Client: The target is gamma-crystallin M1-2: MGKIIFYEDRNFQGRSYECSNDNPDLQPNFNACNSVRVENGCWMIYERPNYMGHQYFLKRGEYPDYQQCQGLNDSPQSSRLLSQNLGIGTNKLRVYERGDSKGEMMEFLEDCPNVYDRFCSHEIHSCNVLDGYWIFYELPNYKGKQYLLRPGEYKRFTDWGSQTAKVGSFRRVIGIC

The starting minibinder is: MNIYKILTEDELWDYFAELYQRFEEEIKEKGLDISISKVVSKAADELEAFRKKNGGKITRKELYDILERQVKKAQ

Backbone model:
């Protein structure tokens, strides 16, 4: 079981709501969220109900100003506990120049802090997550909007929730959750 | 703040991320129907082309101008 606590006010003040597992609809439980504390597990929080919209990965720790951390004013409306077995297997990702797993391909077993230096097309239009969970970032050095990818085939960038094929960096979800 | 300073690689992406947030807030405040992610994607393309022509170098001012231009084009 995980433990994430959403607070209405900054610096862990005001009313709070605690989740121990996935929640597809956080809205009934609070009006606003301005700080978050992750005590156990790794979490993905989503802008909309049912794990939709912009998403943000939170590892164990304290987030005293949630709006600054995410860069948006909206409260999270769903949350998902990521498996505690993350990173125990081989992590493997194949990225493709074109959609439907076509064009140039490159395989990764480790994090990539700058895709622009490594992948000749500079865009990722499809990918296949063969093992492990991965997070794509719009910009190098793990900056910009982020997208969680589970094992599976992603035939278009919209399949991982992005509006563009631009991926600047990505990394494995591994370690203490 | 020296807008003509040539940015190191880390400084470049830190500043790009800062501008991302600033323009996203501006778009929101003005009620504009603009996808900041699409703007950023085009700005990254222009940035890459610019750096390739300019020996890998870019200043704070040049990066700001690229982002601002793409935001204006999306309007």
């Amino acid at each position: 079981m995980g433990k994430i606590i959403f607070y209405e006010d900054r610096n862990f003040q005001g009313r709070s709501y605690e989740c121990s597992n996935d929640n597809p609809d956080l809205q009934p439980n609070f009006n606003a969220c301005n700080s978050v504390r992750v005590e156990n597990g790794c979490w993905m929080i989503y802008e909309r109900p049912n794990y939709m919209g912009h998403q943000y990965f939170l590892k164990r720790g304290e987030y005293p100003d949630y709006q600054q951390c995410q860069g948006l004013n909206d409260s999270p409306q769903s949350s998902r506990l990521l498996s505690q077995n993350l990173g125990i297997g081989t992590n493997k990702l194949r990225v493709y120049e074109r959609g439907d797993s076509k064009g140039e391909m490159m395989e990764f077993l480790e994090d990539c802090p700058n895709v622009y230096d490594r992948f000749c097309s500079h865009e990722i239009h499809s990918c296949n997550v063969l093992d492990g969970y991965w997070i794509f970032y719009e910009l190098p050095n793990y900056k910009g909007k982020q997208y969680l990818l589970r094992p599976g085939e992603y035939k278009r960038f919209t399949d991982w929730g992005s509006q563009t094929a631009k991926v600047g960096s990505f990394r494995r979800v591994i370690g203490i959750c | 703040m020296n807008i003509y300073k040539i940015l190191t690689e880390d400084e470049l992406w830190d500043y790009f991320a800062e501008l991302y947030q600033r323009f996203e807030e501006e778009i929101k405040e003005k009620g504009l129907d603009i996808s900041i992610s699409k703007v950023v994607s085009k700005a990254a393309d222009e940035l890459e082309a610019f750096r390739k022509k300019n020996g890998g170098k870019i200043t704070r001012k040049e990066l700001y101008d690229i982002l601002e231009r793409q935001v204006k084009k999306a309007q």

Consultant: The structures here are modelled, and every effect on binding is predicted rather than measured.

Client: Could you check whether F16N+E24R gives the target a stronger partner than the starting design?

Consultant: No, a weaker one is predicted. Binder F16 rests against target L139, and binder E24 forms a salt bridge with target K145. The variant has no reliable placement, but losing a hydrophobic ring or facing lysine with arginine could each hurt. The start remains the baseline.

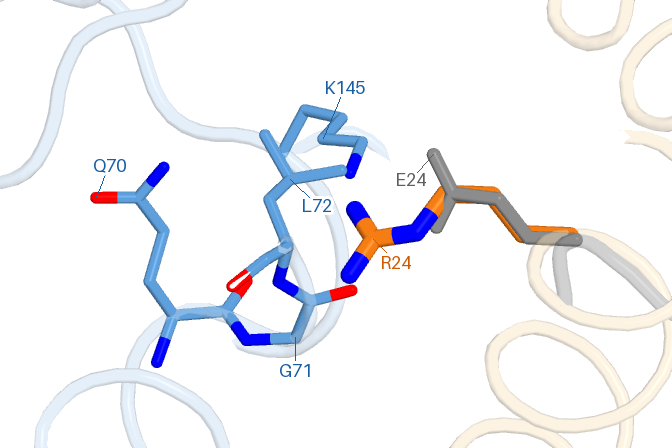
E24R overlaid on the baseline pose near target G71 and K145, with the old side chain gray, the new one orange and target residues blue. The close-ups each come from a single predicted structure, whose polar contacts are dashed; a bond that most other predictions lack is treated as absent in the text.

Client: Explain briefly how W13M+S35L+S41T changes binding.

Consultant: It erodes predicted binding. Binder W13 lies against target Y116, L139 and P140, binder S35 hydrogen-bonds to target Q163, and binder S41 meets target T164 and K166. The new contacts are uncertain, so the smaller hydrophobic surface, lost hydroxyl and added branch are all suspects.

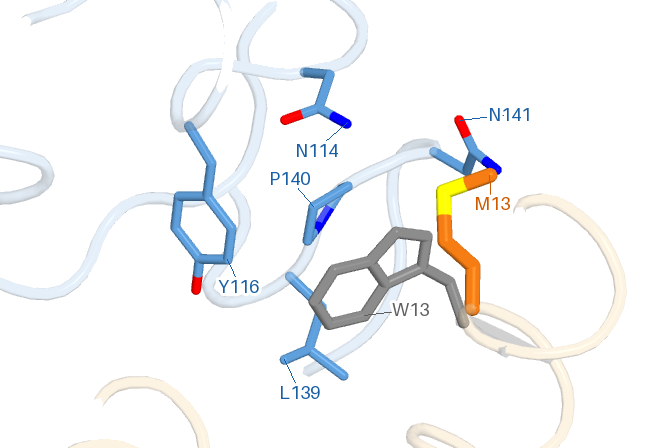
W13M overlaid on the baseline pose near target Y116, L139 and P140.

Client: Predict the effect of D14L+Q21M+S37D on complex formation.

Consultant: It is predicted to be disfavoured. Binder D14 pairs with target K143, binder Q21 grazes target G71, and binder S37 hydrogen-bonds to target E138. No dependable pose emerges, though leucine cannot keep the salt bridge and aspartate might repel E138.

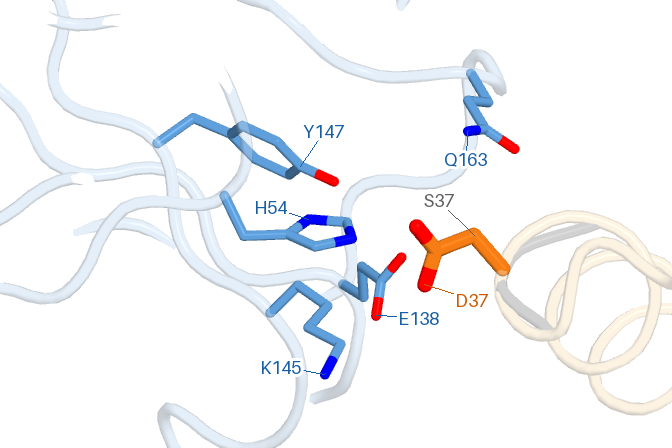
S37D overlaid on the baseline pose near target E138, K145 and Y147.

Client: Is S41N an upgrade?

Consultant: No, a predicted downgrade. S41, in the binder's second helix, fits against target T164 and K166. Asparagine may be too large there, although its contacts are unresolved.

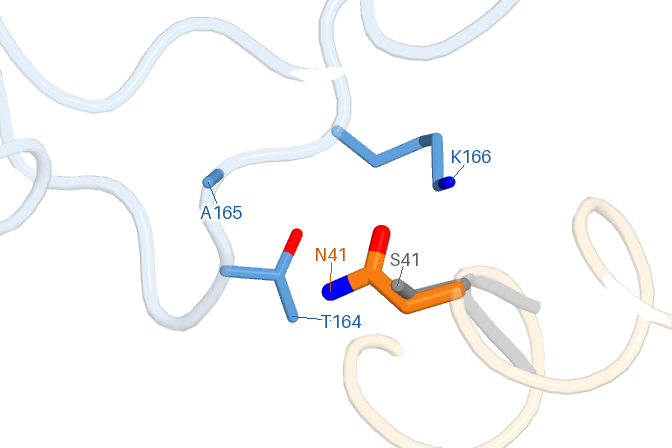
S41N overlaid on the baseline pose near target T164 and K166.

Client: Say whether S35T+K38N raises binding.

Consultant: It doesn't; predicted binding falls. The binder's loop residue S35 bonds to target Q163, while its K38 leans on target T164. Branching might disturb the first contact and a shorter side chain the second, but the model cannot place this variant with confidence.

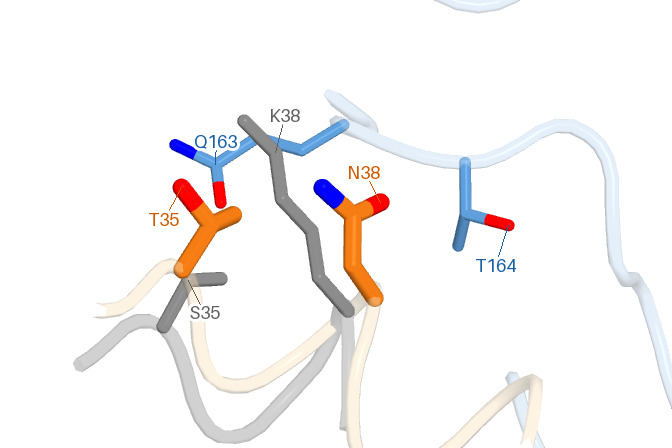
S35T+K38N with target Q163 and T164.

Client: Does D10Y+E24F give the target a stronger partner?

Consultant: No, a weaker one is expected. Rings replace two acids in the binder's first helix: D10, which hydrogen-bonds to target N141, and E24, which pairs with target K145. The new arrangement is unclear, but these polar partners plausibly prefer carboxylates.

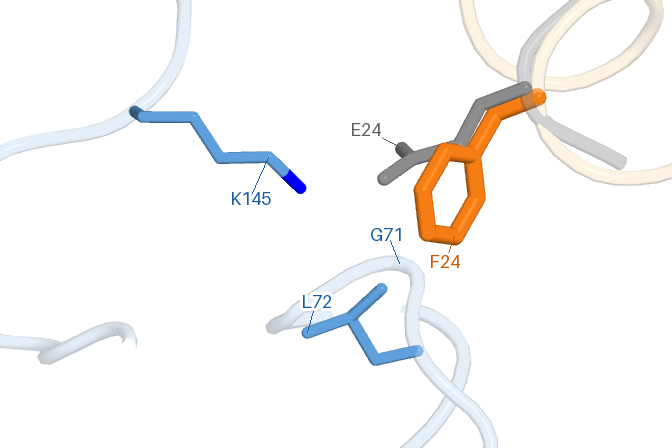
E24F overlaid on the baseline pose near target G71, L72 and K145.

Client: How does D10V alone change binding?

Consultant: It erodes binding in the prediction, leaving no trustworthy pose. Valine's side chain cannot hydrogen-bond to target N141, which suggests that this bond matters.

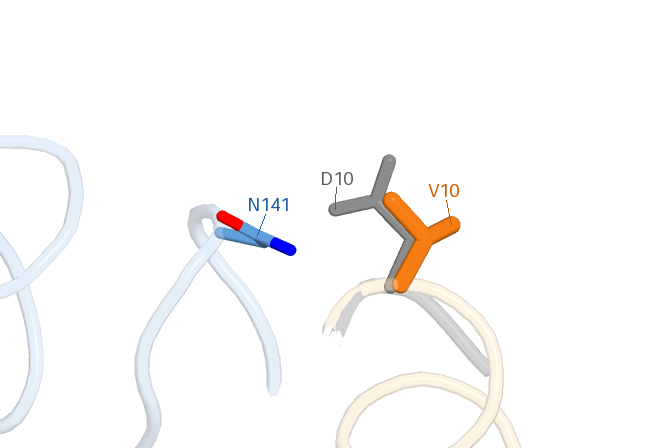
D10V overlaid on the baseline pose near target N141.

Client: What does Y20A+K28Y+E48Y do to complex formation?

Consultant: It is predicted to favour it, and all three edits enter the baseline. Binder E48 touches target H122, whereas Y48 reaches both H122 and Y116, ring-bearing partners that should suit tyrosine. Binder A20 gives up its predecessor's hydrogen bond to target E138 and packing against E138, G144 and K145. Binder position 28 has no lasting contact either way, and binder W13 trades target Y116 for N141. E48Y is a plausible source of the gain, but no variant isolates it.

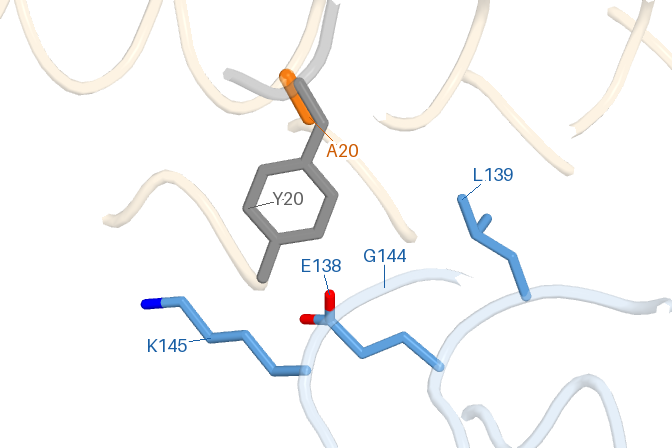
Y20A with target E138, G144 and K145.

Client: Is S41D an upgrade on this baseline?

Consultant: No, a large predicted downgrade. An acid might seem to suit nearby target K166, yet no reliable complex emerges. Since asparagine also loses here, the space beside target T164 and K166 may need something as small as serine.

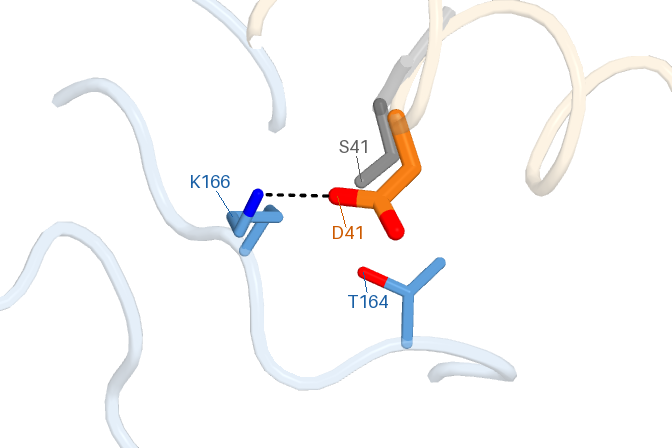
S41D with target T164 and K166.

Client: Say whether D10Q+S35Q raises binding.

Consultant: It doesn't; predicted binding drops sharply. The short originals hydrogen-bond to target N141 and Q163, respectively. Glutamine can make such bonds too, so its extra length may be the trouble, though the variant's geometry is unknown.

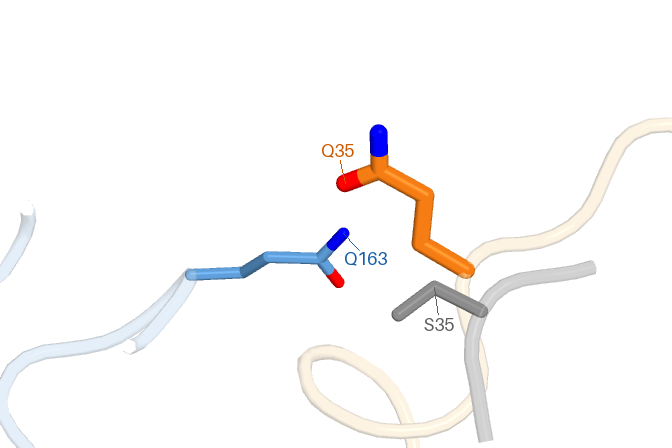
S35Q with target Q163.

Client: Could you check whether I36M+S41D+L67F makes a stronger partner?

Consultant: No, a far weaker one is predicted, with no settled placement. Binder I36 only brushes target K145, and L67, in the binder's third helix, makes no persistent target contact. S41D is very damaging alone and could explain this, so the other two edits cannot be judged.

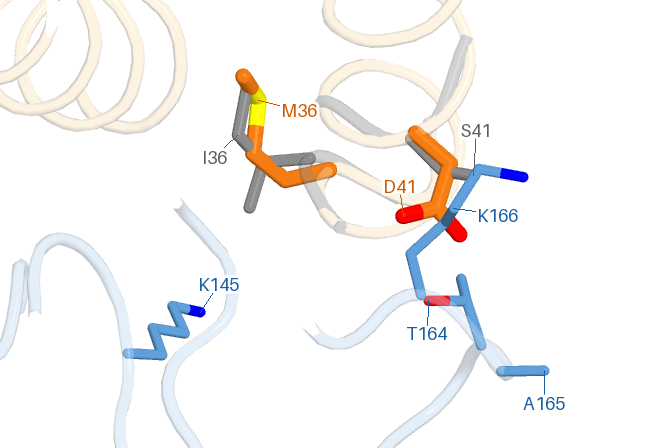
I36M+S41D overlaid on the baseline pose near target K145, T164 and K166.

Client: How does E25R+Y28K change binding?

Consultant: It boosts predicted binding, and both edits join the baseline. Neither old side chain steadily engages the target. Now binder R25 lies against target G71, and binder K28 forms a salt bridge with target D74. More positive charge on this stretch of the first helix probably suits that acid-bearing loop. The starting design also has K28 but lacks the bridge, so context seems to matter.

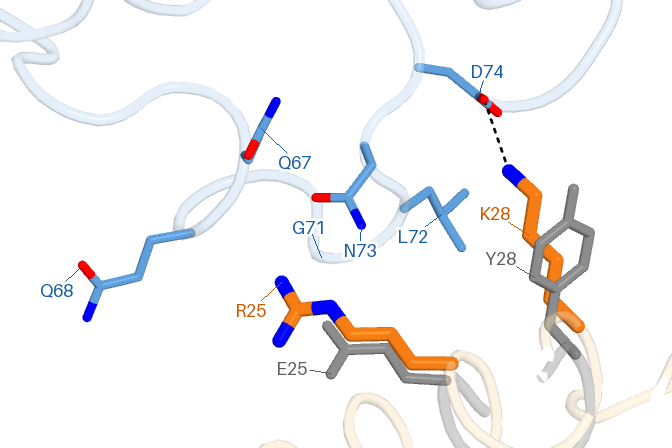
E25R+Y28K with target G71, N73 and D74.

Client: Predict how D14E affects complex formation.

Consultant: It is predicted to be strongly disfavoured. Binder D14 forms a salt bridge with target K143, and glutamate keeps the charge while adding one methylene. The new contacts cannot be established, but the result suggests that exact reach matters.

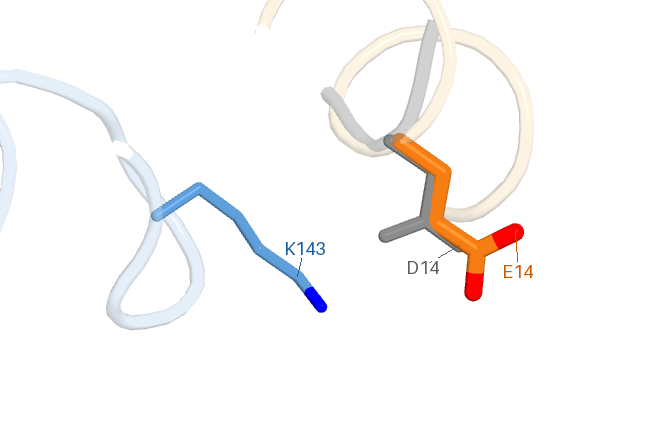
D14E overlaid on the baseline pose near target K143.

Client: Is I36E+Y48W an upgrade?

Consultant: No, more of a sidegrade in the prediction, so the baseline stays. Binder E36 turns a glancing contact with target K145 into a salt bridge, but sits near the like-charged target E138. Binder W48 covers target Y116 and H122, where this baseline's Y48 holds only Y116. Elsewhere, binder S37 switches its hydrogen bond from target E138 to K145, binder V40 meets E138, and binder A44 gains a backbone hydrogen bond with Y116. The gains and repulsion may cancel.

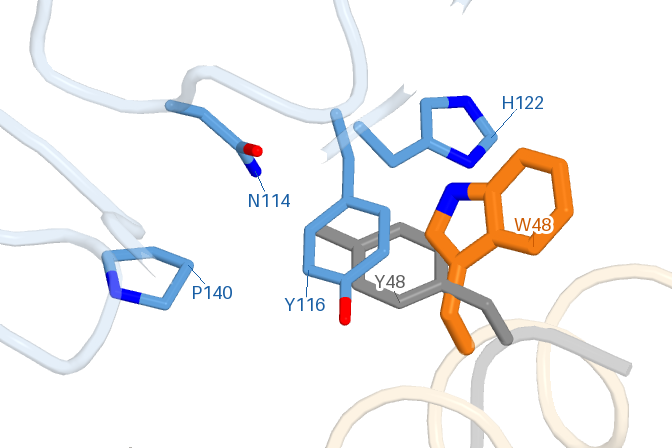
Y48W with target Y116 and H122.

Client: Say whether A44L raises binding.

Consultant: It does in the prediction, and the edit is kept. Binder A44 scarcely reaches target Y116, while leucine settles against target L139 and K166, probably filling space beside their hydrocarbon portions. Binder V40 gains contact with target E138, and binder S41 and D45 gain hydrogen bonds to target K166 and H122, respectively. Binder S37 loses its bond to target E138, and binder K38 its contact with target T164.

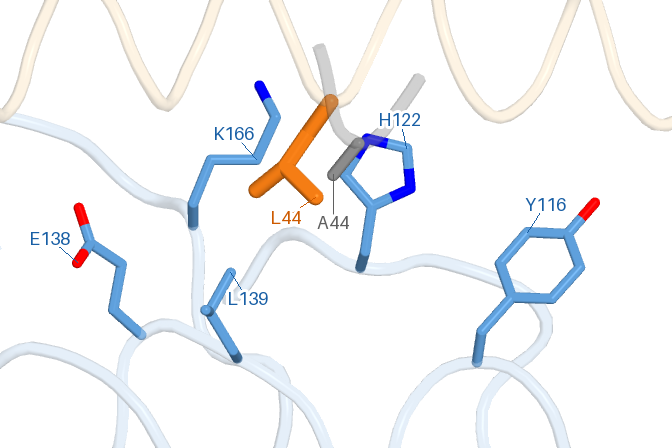
A44L with target Y116, L139 and K166.

Client: Which design is best overall?

Consultant: The one carrying Y20A+E25R+A44L+E48Y, with position 28 back at lysine. It is predicted to bind far better than the start, through a confidently modelled interface.

Its sequence is: MNIYKILTEDELWDYFAELAQRFEREIKEKGLDISISKVVSKALDELYAFRKKNGGKITRKELYDILERQVKKAQ

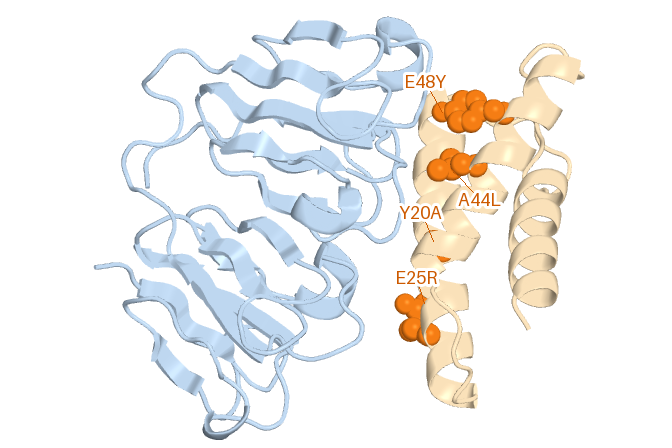
The final complex, with the target pale blue, the binder pale orange and side chains that differ from the start as orange spheres.

Client: What does this target want from a binder?

Consultant: The predictions favour a hydrophobic centre: binder W13, F16 and L44 around target L139, with an aromatic residue at binder position 48 against target Y116 and H122. Of these, only L44 is supported by a single edit.

Around that centre, they favour short polar side chains: binder D10 for target N141, D14 for target K143, S35 for target Q163, and S41 for target T164 and K166. Opposite charges complete the modelled interface, with binder E24, K28 and D45 facing target K145, D74 and K166, respectively.

They argue against enlarging binder S41, lengthening D14 or making D10 hydrophobic. Replacing binder W13, F16, E24 or S35 also looks risky, although that evidence comes only from combined edits.